# Mutational analysis of an antibody Fv against Der p 2

The starting design is an antibody Fv modelled against a largely loop-built surface of the mite group 2 allergen Der p 2, from *Dermatophagoides pteronyssinus*. Every structure and binding outcome described here is computed rather than measured.

Target sequence: DQVDVKDCANHEIKKVLVPGCHGSEPCIIHRGKPFQLEAVFEANQNTKTAKIEIKASIDGLEVDVPGIDPNACHYMKCPLVKGQQYDIKYTWNVPKIAPKSENVVVTVKVMGDDGVLACAIATHAKIRD

Starting design: VH: QVQLQESGPGLVKPSETLSLTCTVSGFSSSSGYWHWVRQAPGKGLEWLGVILYSGDTEYNTPFTSRLTISVDTSKNQFSLKLSSVTAADTAVYYCARLDSTSRLHWGQGTLVTVSS VL: EIVLTQSPDFQSVTPKEKVTITCRASQSVGSNLHWYQQKPDQSPKLLIKHANTLQSGIPSRFSGSGSGTDFTLTINSLEAEDAATYYCQQSQITTLTFGQGTKLEIK

Folding the sequences together gives this model.
Amino acid sequence: DQVDVKDCANHEIKKVLVPGCHGSEPCIIHRGKPFQLEAVFEANQNTKTAKIEIKASIDGLEVDVPGIDPNACHYMKCPLVKGQQYDIKYTWNVPKIAPKSENVVVTVKVMGDDGVLACAIATHAKIRD
Amino acid sequence: QVQLQESGPGLVKPSETLSLTCTVSGFSSSSGYWHWVRQAPGKGLEWLGVILYSGDTEYNTPFTSRLTISVDTSKNQFSLKLSSVTAADTAVYYCARLDSTSRLHWGQGTLVTVSS
Amino acid sequence: EIVLTQSPDFQSVTPKEKVTITCRASQSVGSNLHWYQQKPDQSPKLLIKHANTLQSGIPSRFSGSGSGTDFTLTINSLEAEDAATYYCQQSQITTLTFGQGTKLEIK
Repeated sequence: DQVDVKDCANHEIKKVLVPGCHGSEPCIIHRGKPFQLEAVFEANQNTKTAKIEIKASIDGLEVDVPGIDPNACHYMKCPLVKGQQYDIKYTWNVPKIAPKSENVVVTVKVMGDDGVLACAIATHAKIRD
Repeated sequence: QVQLQESGPGLVKPSETLSLTCTVSGFSSSSGYWHWVRQAPGKGLEWLGVILYSGDTEYNTPFTSRLTISVDTSKNQFSLKLSSVTAADTAVYYCARLDSTSRLHWGQGTLVTVSS
Repeated sequence: EIVLTQSPDFQSVTPKEKVTITCRASQSVGSNLHWYQQKPDQSPKLLIKHANTLQSGIPSRFSGSGSGTDFTLTINSLEAEDAATYYCQQSQITTLTFGQGTKLEIK
């Protein structure tokens, strides 16, 4: 359930949980199915807004990630207070035509009013049927 | 920035195949989700289908037997073919890109008239 | 398929009045619900993205609200130029859908 991610900010993320995935083992994203995740992080700023920015590299090619609601405040109580922990649960409906790949790198960055709130790079994801 | 431009014949005869091309500029077509949407005169917006750079497609159910969407990444183009057209297929046809914020970026649209 | 149902289909409105248009989704779309304005012989114009984010250049009398399945577009103090057809559109899944449209006319 807890998965390994690389931090790309200042370790604001405390853990990431994906049902059915563990550590650095392959974590399967099934095309046309919901993909659930939970992240716990500590706010590094007081902010009224929190915007999710997501990039995916599939076999070295940057590919759009559709169906993501970029407003993180829909999934946690905003405004955020510096020093407090927040828990986000999110479900992504994976497109049926998403590219199948064993070489997937996903970068998720959350932006607040004063800059980066959190940043993670997931390198163990696989996109399959 | 990213620009989408539809092209193709503005007049198609009944029973023939409607063929349109969307040319993408300012962005690589190999990374996007590319859509076709149409609007018949006086009617609402109708989604037709989507293609990914891999060539994988999904079509709106009423069109599955007549619609083919294809992509040519070397030309930064994707195309629509709709076979066996009737007057009901007269519409403005739009191509569009769905981006990572789930926003559509629309082309200018091109009117296709199906008439003898 | 996610079906979007707008209400009303048509409304004749006096200038300066408040107008409310609703969009109901057959299943949750989160905040991936967008509103467009279309005037005769024009392409659709994005007004509001992600339920409540007003696009640059759109007058502040337009606002949006809702999440999940029930969404509202509000025009506070209608202007004559707001006579148009309004559409909601979901992008929660890549098989996109549009509401049937709401036509606003000025009395």

Numbering is sequential along each chain and follows no antibody scheme. Heavy-chain Y33 and CDR-H2 cover a mostly hydrophobic patch around target P66, P95, I97 and P99. At its edges, heavy-chain R97 and D56 form salt bridges with target D64 and R31, respectively. CDR-H3 hydrogen-bonds to the backbone of target V65, G67 and I68, while the light chain extends to target P70 and H74. Each variant is built on and compared with the best design so far, termed the reference.

## 1. Heavy-chain L52Y/D99E

The heavy-chain L52Y/D99E substitutions reduce predicted affinity for the target. In CDR-H2, tyrosine keeps leucine's contacts with target I97 and P99 but loses A98, and neighbouring heavy-chain Y53 leaves target L61 and V63. The larger ring may disturb the loop's fit. Position 99 in CDR-H3 remains peripheral.

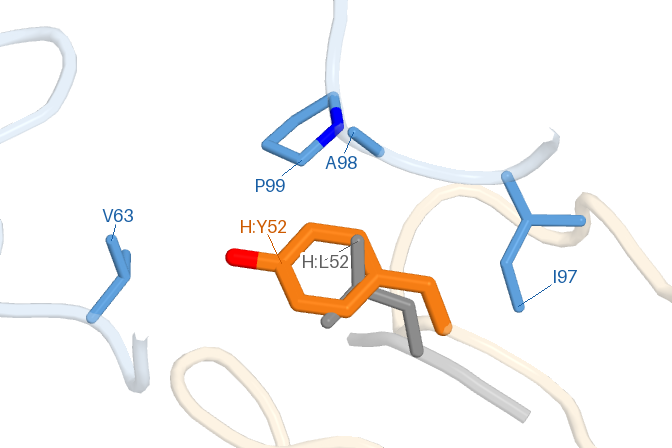
Heavy-chain L52Y near target I97, A98 and P99, with the old side chain gray, the new one orange and target residues blue. The close-ups each come from a single predicted structure, whose polar contacts are dashed; the text goes by what most predictions agree on, which may be fewer bonds.

## 2. Heavy-chain S100F, light-chain S31T

In this model, heavy-chain S100F with light-chain S31T appears to leave binding no better or worse. Phenylalanine trades a hydrogen bond to the target V65 backbone for packing against target E53 and I54, perhaps an even exchange. Threonine retains a hydroxyl and the bonds to target D69 and H74.

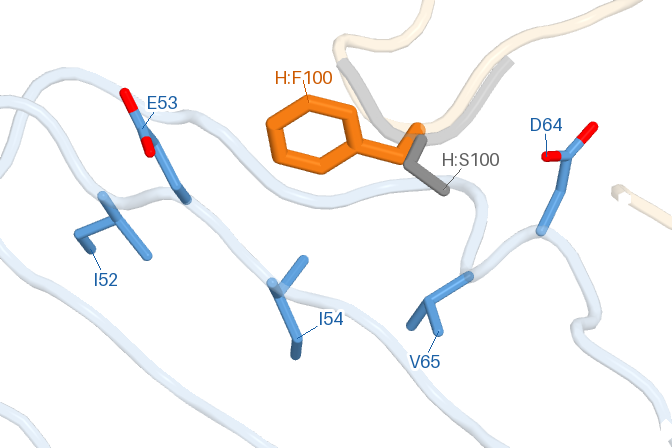
Heavy-chain S100F near target E53, I54 and V65.

## 3. Heavy-chain D56Y, light-chain S31W

Heavy-chain D56Y with light-chain S31W yields parity in predicted affinity. Tyrosine gives up the salt bridge to target R31 but lies against both R31 and I97. Tryptophan loses serine's hydrogen bonds and rests on target H74 and Y75. Aromatic packing may offset the lost polar interactions.

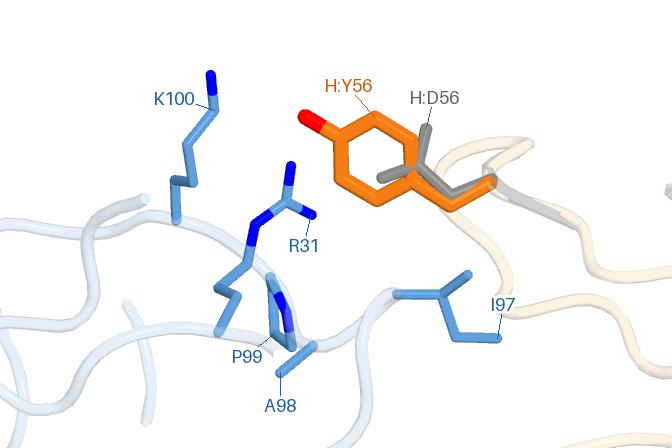
Heavy-chain D56Y beside target R31 and I97.

## 4. Heavy-chain L52I/S54T

The heavy-chain L52I/S54T substitutions enhance predicted affinity, and this variant becomes the reference. Isoleucine holds target I97 and P99 while releasing A98. Threonine reaches target P99, whereas serine had no stable contact. Its added methyl group plausibly extends the hydrophobic cover, although the mutations' effects are not separated.

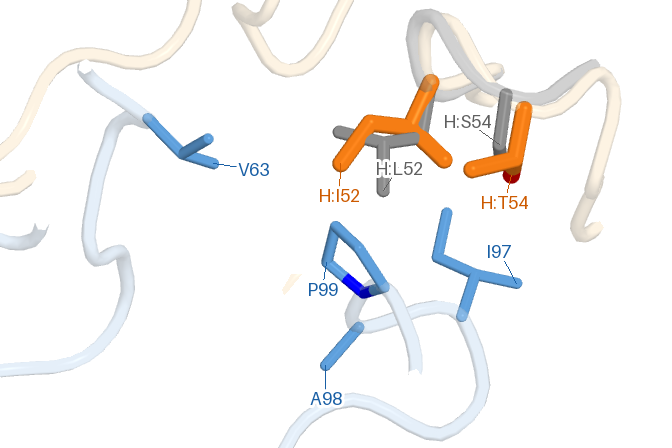
Heavy-chain L52I/S54T near target I97 and P99.

## 5. Heavy-chain Y33T/S100N

In the model, heavy-chain Y33T/S100N leaves the antibody far worse at binding. Tyrosine spanned target D64, P66, P95 and I97; threonine only grazes D64. Asparagine shifts position 100 from target V65 to D64. Heavy-chain R97 also loses its salt bridge, and heavy-chain L98 leaves target P66. Removal of the broad, central ring is the likelier cause.

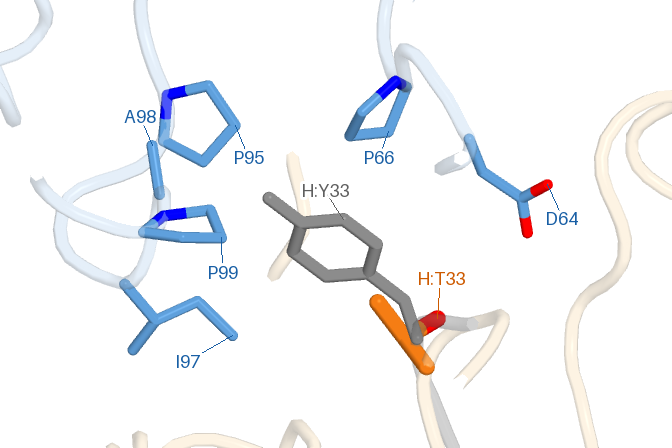
Heavy-chain Y33T among target D64, P66, P95 and I97.

## 6. Heavy-chain I52R/D99S

Heavy-chain I52R/D99S produces a large loss of predicted affinity. Arginine keeps isoleucine's packing partners and adds a bond to the target I97 backbone, but heavy-chain Y53 and T54 both lose target P99. A long, charged side chain probably suits this hydrophobic patch poorly. Serine at 99 stays marginal, though it may contribute.

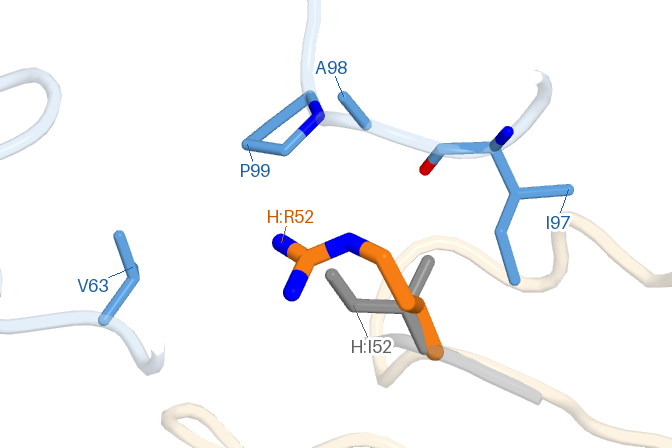
Heavy-chain I52R beside target I97 and P99.

## 7. Heavy-chain T54F, light-chain Q92N

The heavy-chain T54F and light-chain Q92N mutations lower computed affinity. Phenylalanine still meets target P99, and asparagine, like glutamine, only skims target G67 and N93. Elsewhere, heavy-chain Y53 loses target L61, and heavy-chain Y33 loses target D64. Bulk at 54 may displace the loops, but the contacts give no firm explanation.

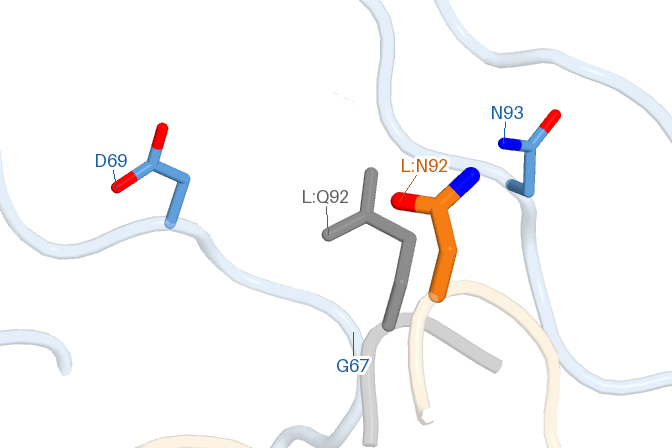
Light-chain Q92N near target G67 and N93.

## 8. Heavy-chain S100Y, light-chain Q92Y

As modelled, heavy-chain S100Y with light-chain Q92Y leaves binding about the same. The heavy-chain tyrosine replaces the bond to the target V65 backbone with packing against target E53 and V65. The CDR-L3 tyrosine contacts and hydrogen-bonds to target N93, yet the pair brings no evident net benefit.

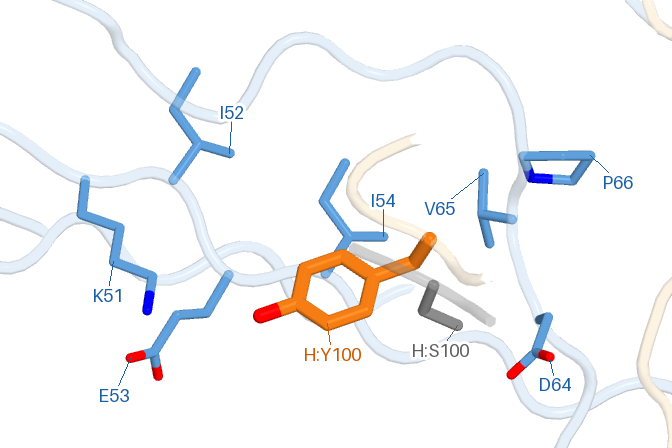
Heavy-chain S100Y near target E53 and V65.

## 9. Heavy-chain S102M, light-chain N32Q

Heavy-chain S102M with light-chain N32Q gives a loss of predicted affinity. Lacking a hydroxyl, methionine exchanges bonds to the backbone of target G67 and I68 for packing against P66 and G67. Glutamine engages target G67 and D69 more closely than asparagine did. However, heavy-chain L98 and light-chain T94 lose target P66, suggesting that the longer side chains disrupt existing packing.

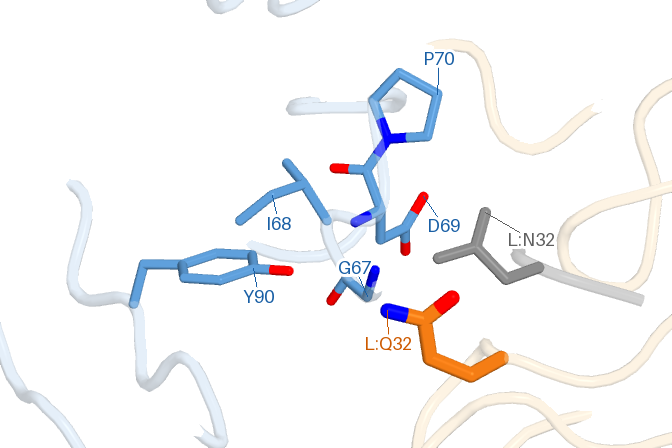
Light-chain N32Q beside target G67, I68 and D69.

## 10. Heavy-chain D99V, light-chain T94V

The heavy-chain D99V and light-chain T94V substitutions are neutral with respect to predicted affinity. Heavy-chain position 99 remains at the fringe. The light-chain valine, similar in shape to threonine, preserves contact with target P66 and P95, suggesting that the hydroxyl is dispensable.

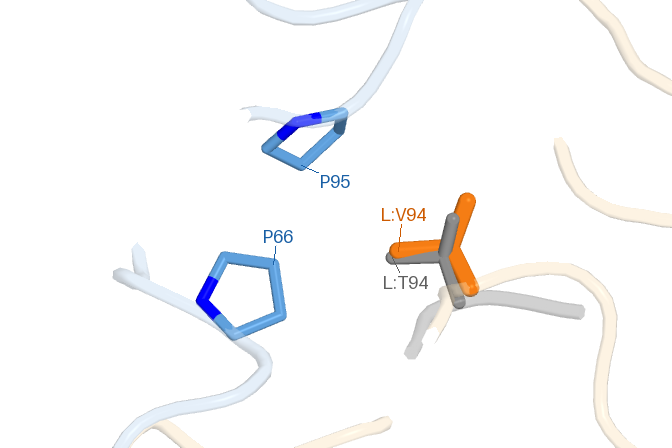
Light-chain T94V beside target P66 and P95.

## 11. Heavy-chain Y33R/Y53F

In this model, heavy-chain Y33R/Y53F appears to make binding far worse. The complex cannot be placed reliably, so its new contacts are unknown. Arginine puts charge where a ring covered target P66, P95 and I97. That seems more disruptive than removing a hydroxyl from the ring facing target L61, V63 and P99.

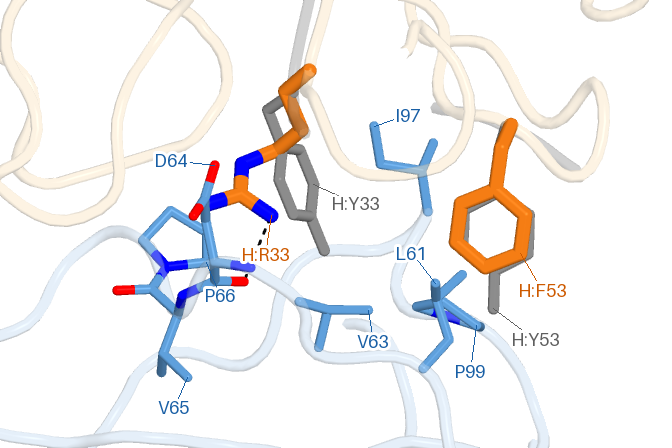
Heavy-chain Y33R/Y53F with target L61, V63, P66, I97 and P99.

## 12. Heavy-chain G32S, light-chain I93F

Heavy-chain G32S with light-chain I93F yields a slight gain in predicted affinity and becomes the reference. In CDR-H1, serine hydrogen-bonds to target D64, which glycine scarcely reached. In CDR-L3, phenylalanine lies against target N93, where isoleucine made no lasting contact. Either addition could contribute.

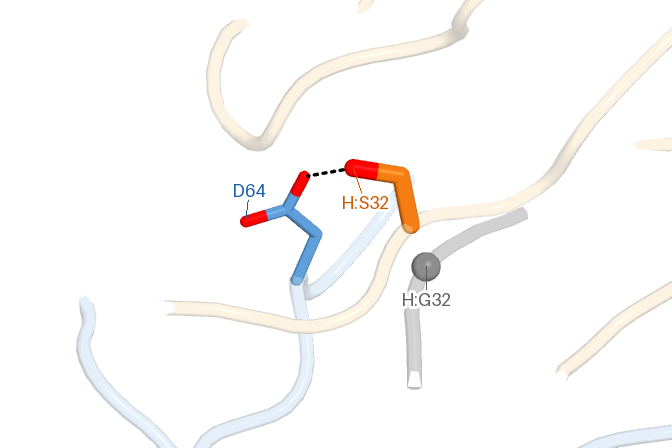
Heavy-chain G32S beside target D64.

## 13. Heavy-chain I52L/D99I

The heavy-chain I52L/D99I substitutions have no clear effect on computed affinity. Leucine covers target I97 and P99 as isoleucine does, and position 99 only brushes target D64. Tolerance of this reversion hints that heavy-chain T54 mattered more in variant 4, although the accompanying mutation prevents a clean comparison.

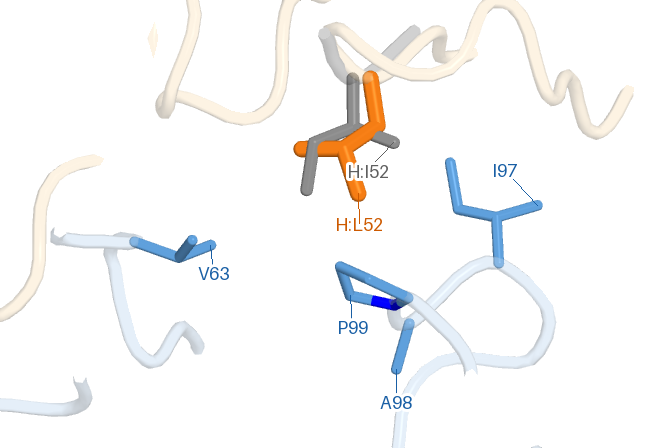
Heavy-chain I52L near target I97 and P99.

## 14. Heavy-chain T101L, light-chain N32D

With heavy-chain T101L and light-chain N32D, modelled binding appears no better or worse. Leucine keeps threonine's contact with target P70. Aspartate loses asparagine's bond to the target G67 backbone and its packing against target D69, as might be expected without an amide donor. A new bond from light-chain H50 to the target I68 backbone may compensate.

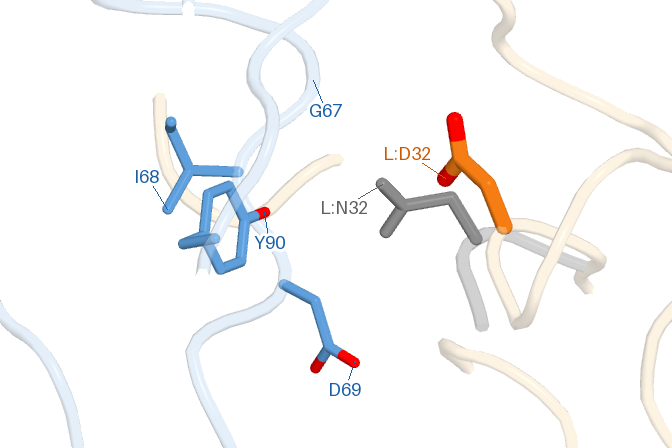
Light-chain N32D near target G67, I68 and D69.

## 15. Heavy-chain D99I/S102Y

Heavy-chain D99I/S102Y roughly matches the reference in predicted affinity. Position 99 again makes little contact. Tyrosine forfeits serine's bonds to the backbone of target G67 and I68 and settles against target P70. Those bonds therefore seem replaceable, and their loss alone is unlikely to explain variant 9.

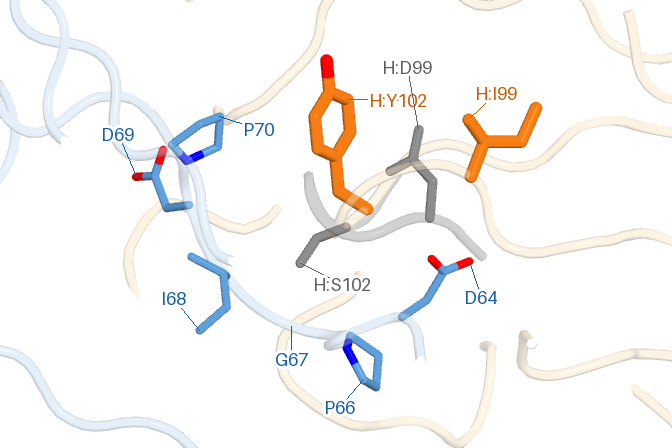
Heavy-chain D99I/S102Y near target D64, G67, I68 and P70.

## 16. Heavy-chain R103I, light-chain S31A

The heavy-chain R103I and light-chain S31A substitutions slightly enhance predicted affinity, and both are carried forward. Neither residue at CDR-H3 position 103 contacts the target consistently, and alanine rests on target H74 as serine does. These contacts do not explain the gain.

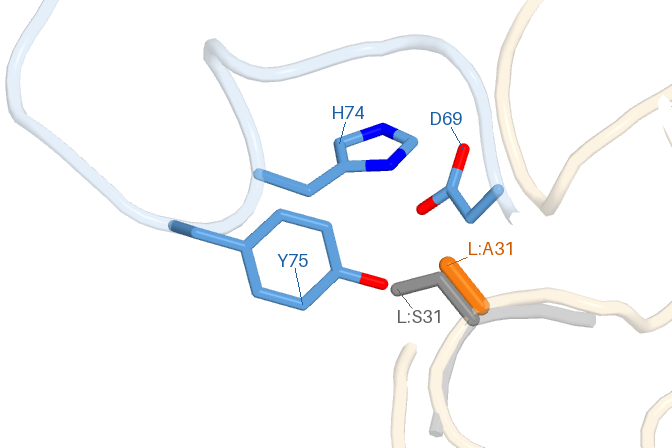
Light-chain S31A near target D69, H74 and Y75.

## 17. Heavy-chain I52V, light-chain T53F

In the model, heavy-chain I52V with light-chain T53F leaves binding essentially unchanged. Valine, though smaller, still reaches target I97 and P99. In CDR-L2, threonine only grazed target N71, and phenylalanine finds no stable partner.

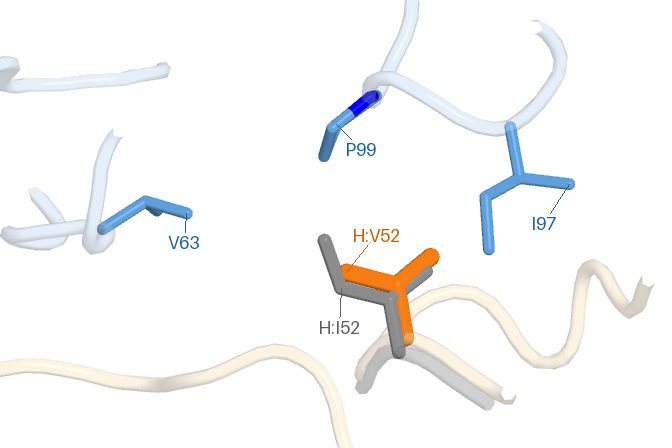
Heavy-chain I52V near target V63, I97 and P99.

## The resulting design and the target's preferences

The best design is variant 16, carrying heavy-chain G32S/L52I/S54T/R103I and light-chain S31A/I93F. It is predicted to bind far better than the starting design, with a confidently modelled interface.

Final design: VH: QVQLQESGPGLVKPSETLSLTCTVSGFSSSSSYWHWVRQAPGKGLEWLGVIIYTGDTEYNTPFTSRLTISVDTSKNQFSLKLSSVTAADTAVYYCARLDSTSILHWGQGTLVTVSS VL: EIVLTQSPDFQSVTPKEKVTITCRASQSVGANLHWYQQKPDQSPKLLIKHANTLQSGIPSRFSGSGSGTDFTLTINSLEAEDAATYYCQQSQFTTLTFGQGTKLEIK

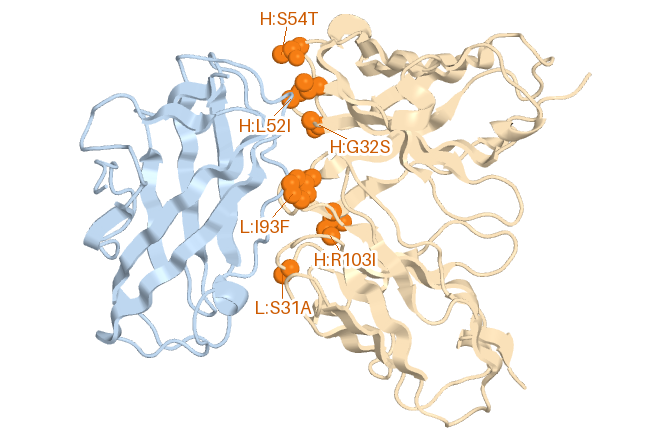
The final complex, with the target pale blue, the binder pale orange and side chains that differ from the start shown as orange spheres.

Because mutations come in pairs, preferences at single positions remain inferences. The predictions favor tyrosine at heavy-chain 33, over target P66, P95 and I97, and an aliphatic isoleucine, leucine or valine at heavy-chain 52. Heavy-chain Y53 and a compact T54 complete the cover of target P99, while heavy-chain L98 and threonine or valine at light-chain 94 hold target P66.

Around this core, the favored design meets target D64 with heavy-chain R97 and S32, target N93 with light-chain F93, and target H74 with light-chain A31. Heavy-chain 56, 100 and 102 accept aromatic residues without evident gain.

The predictions disfavor small or charged replacements for heavy-chain Y33, aromatic or charged residues at heavy-chain 52, and, less certainly, a large ring at heavy-chain 54. They also argue against new contacts that come at the expense of existing packing around target P66 and P99.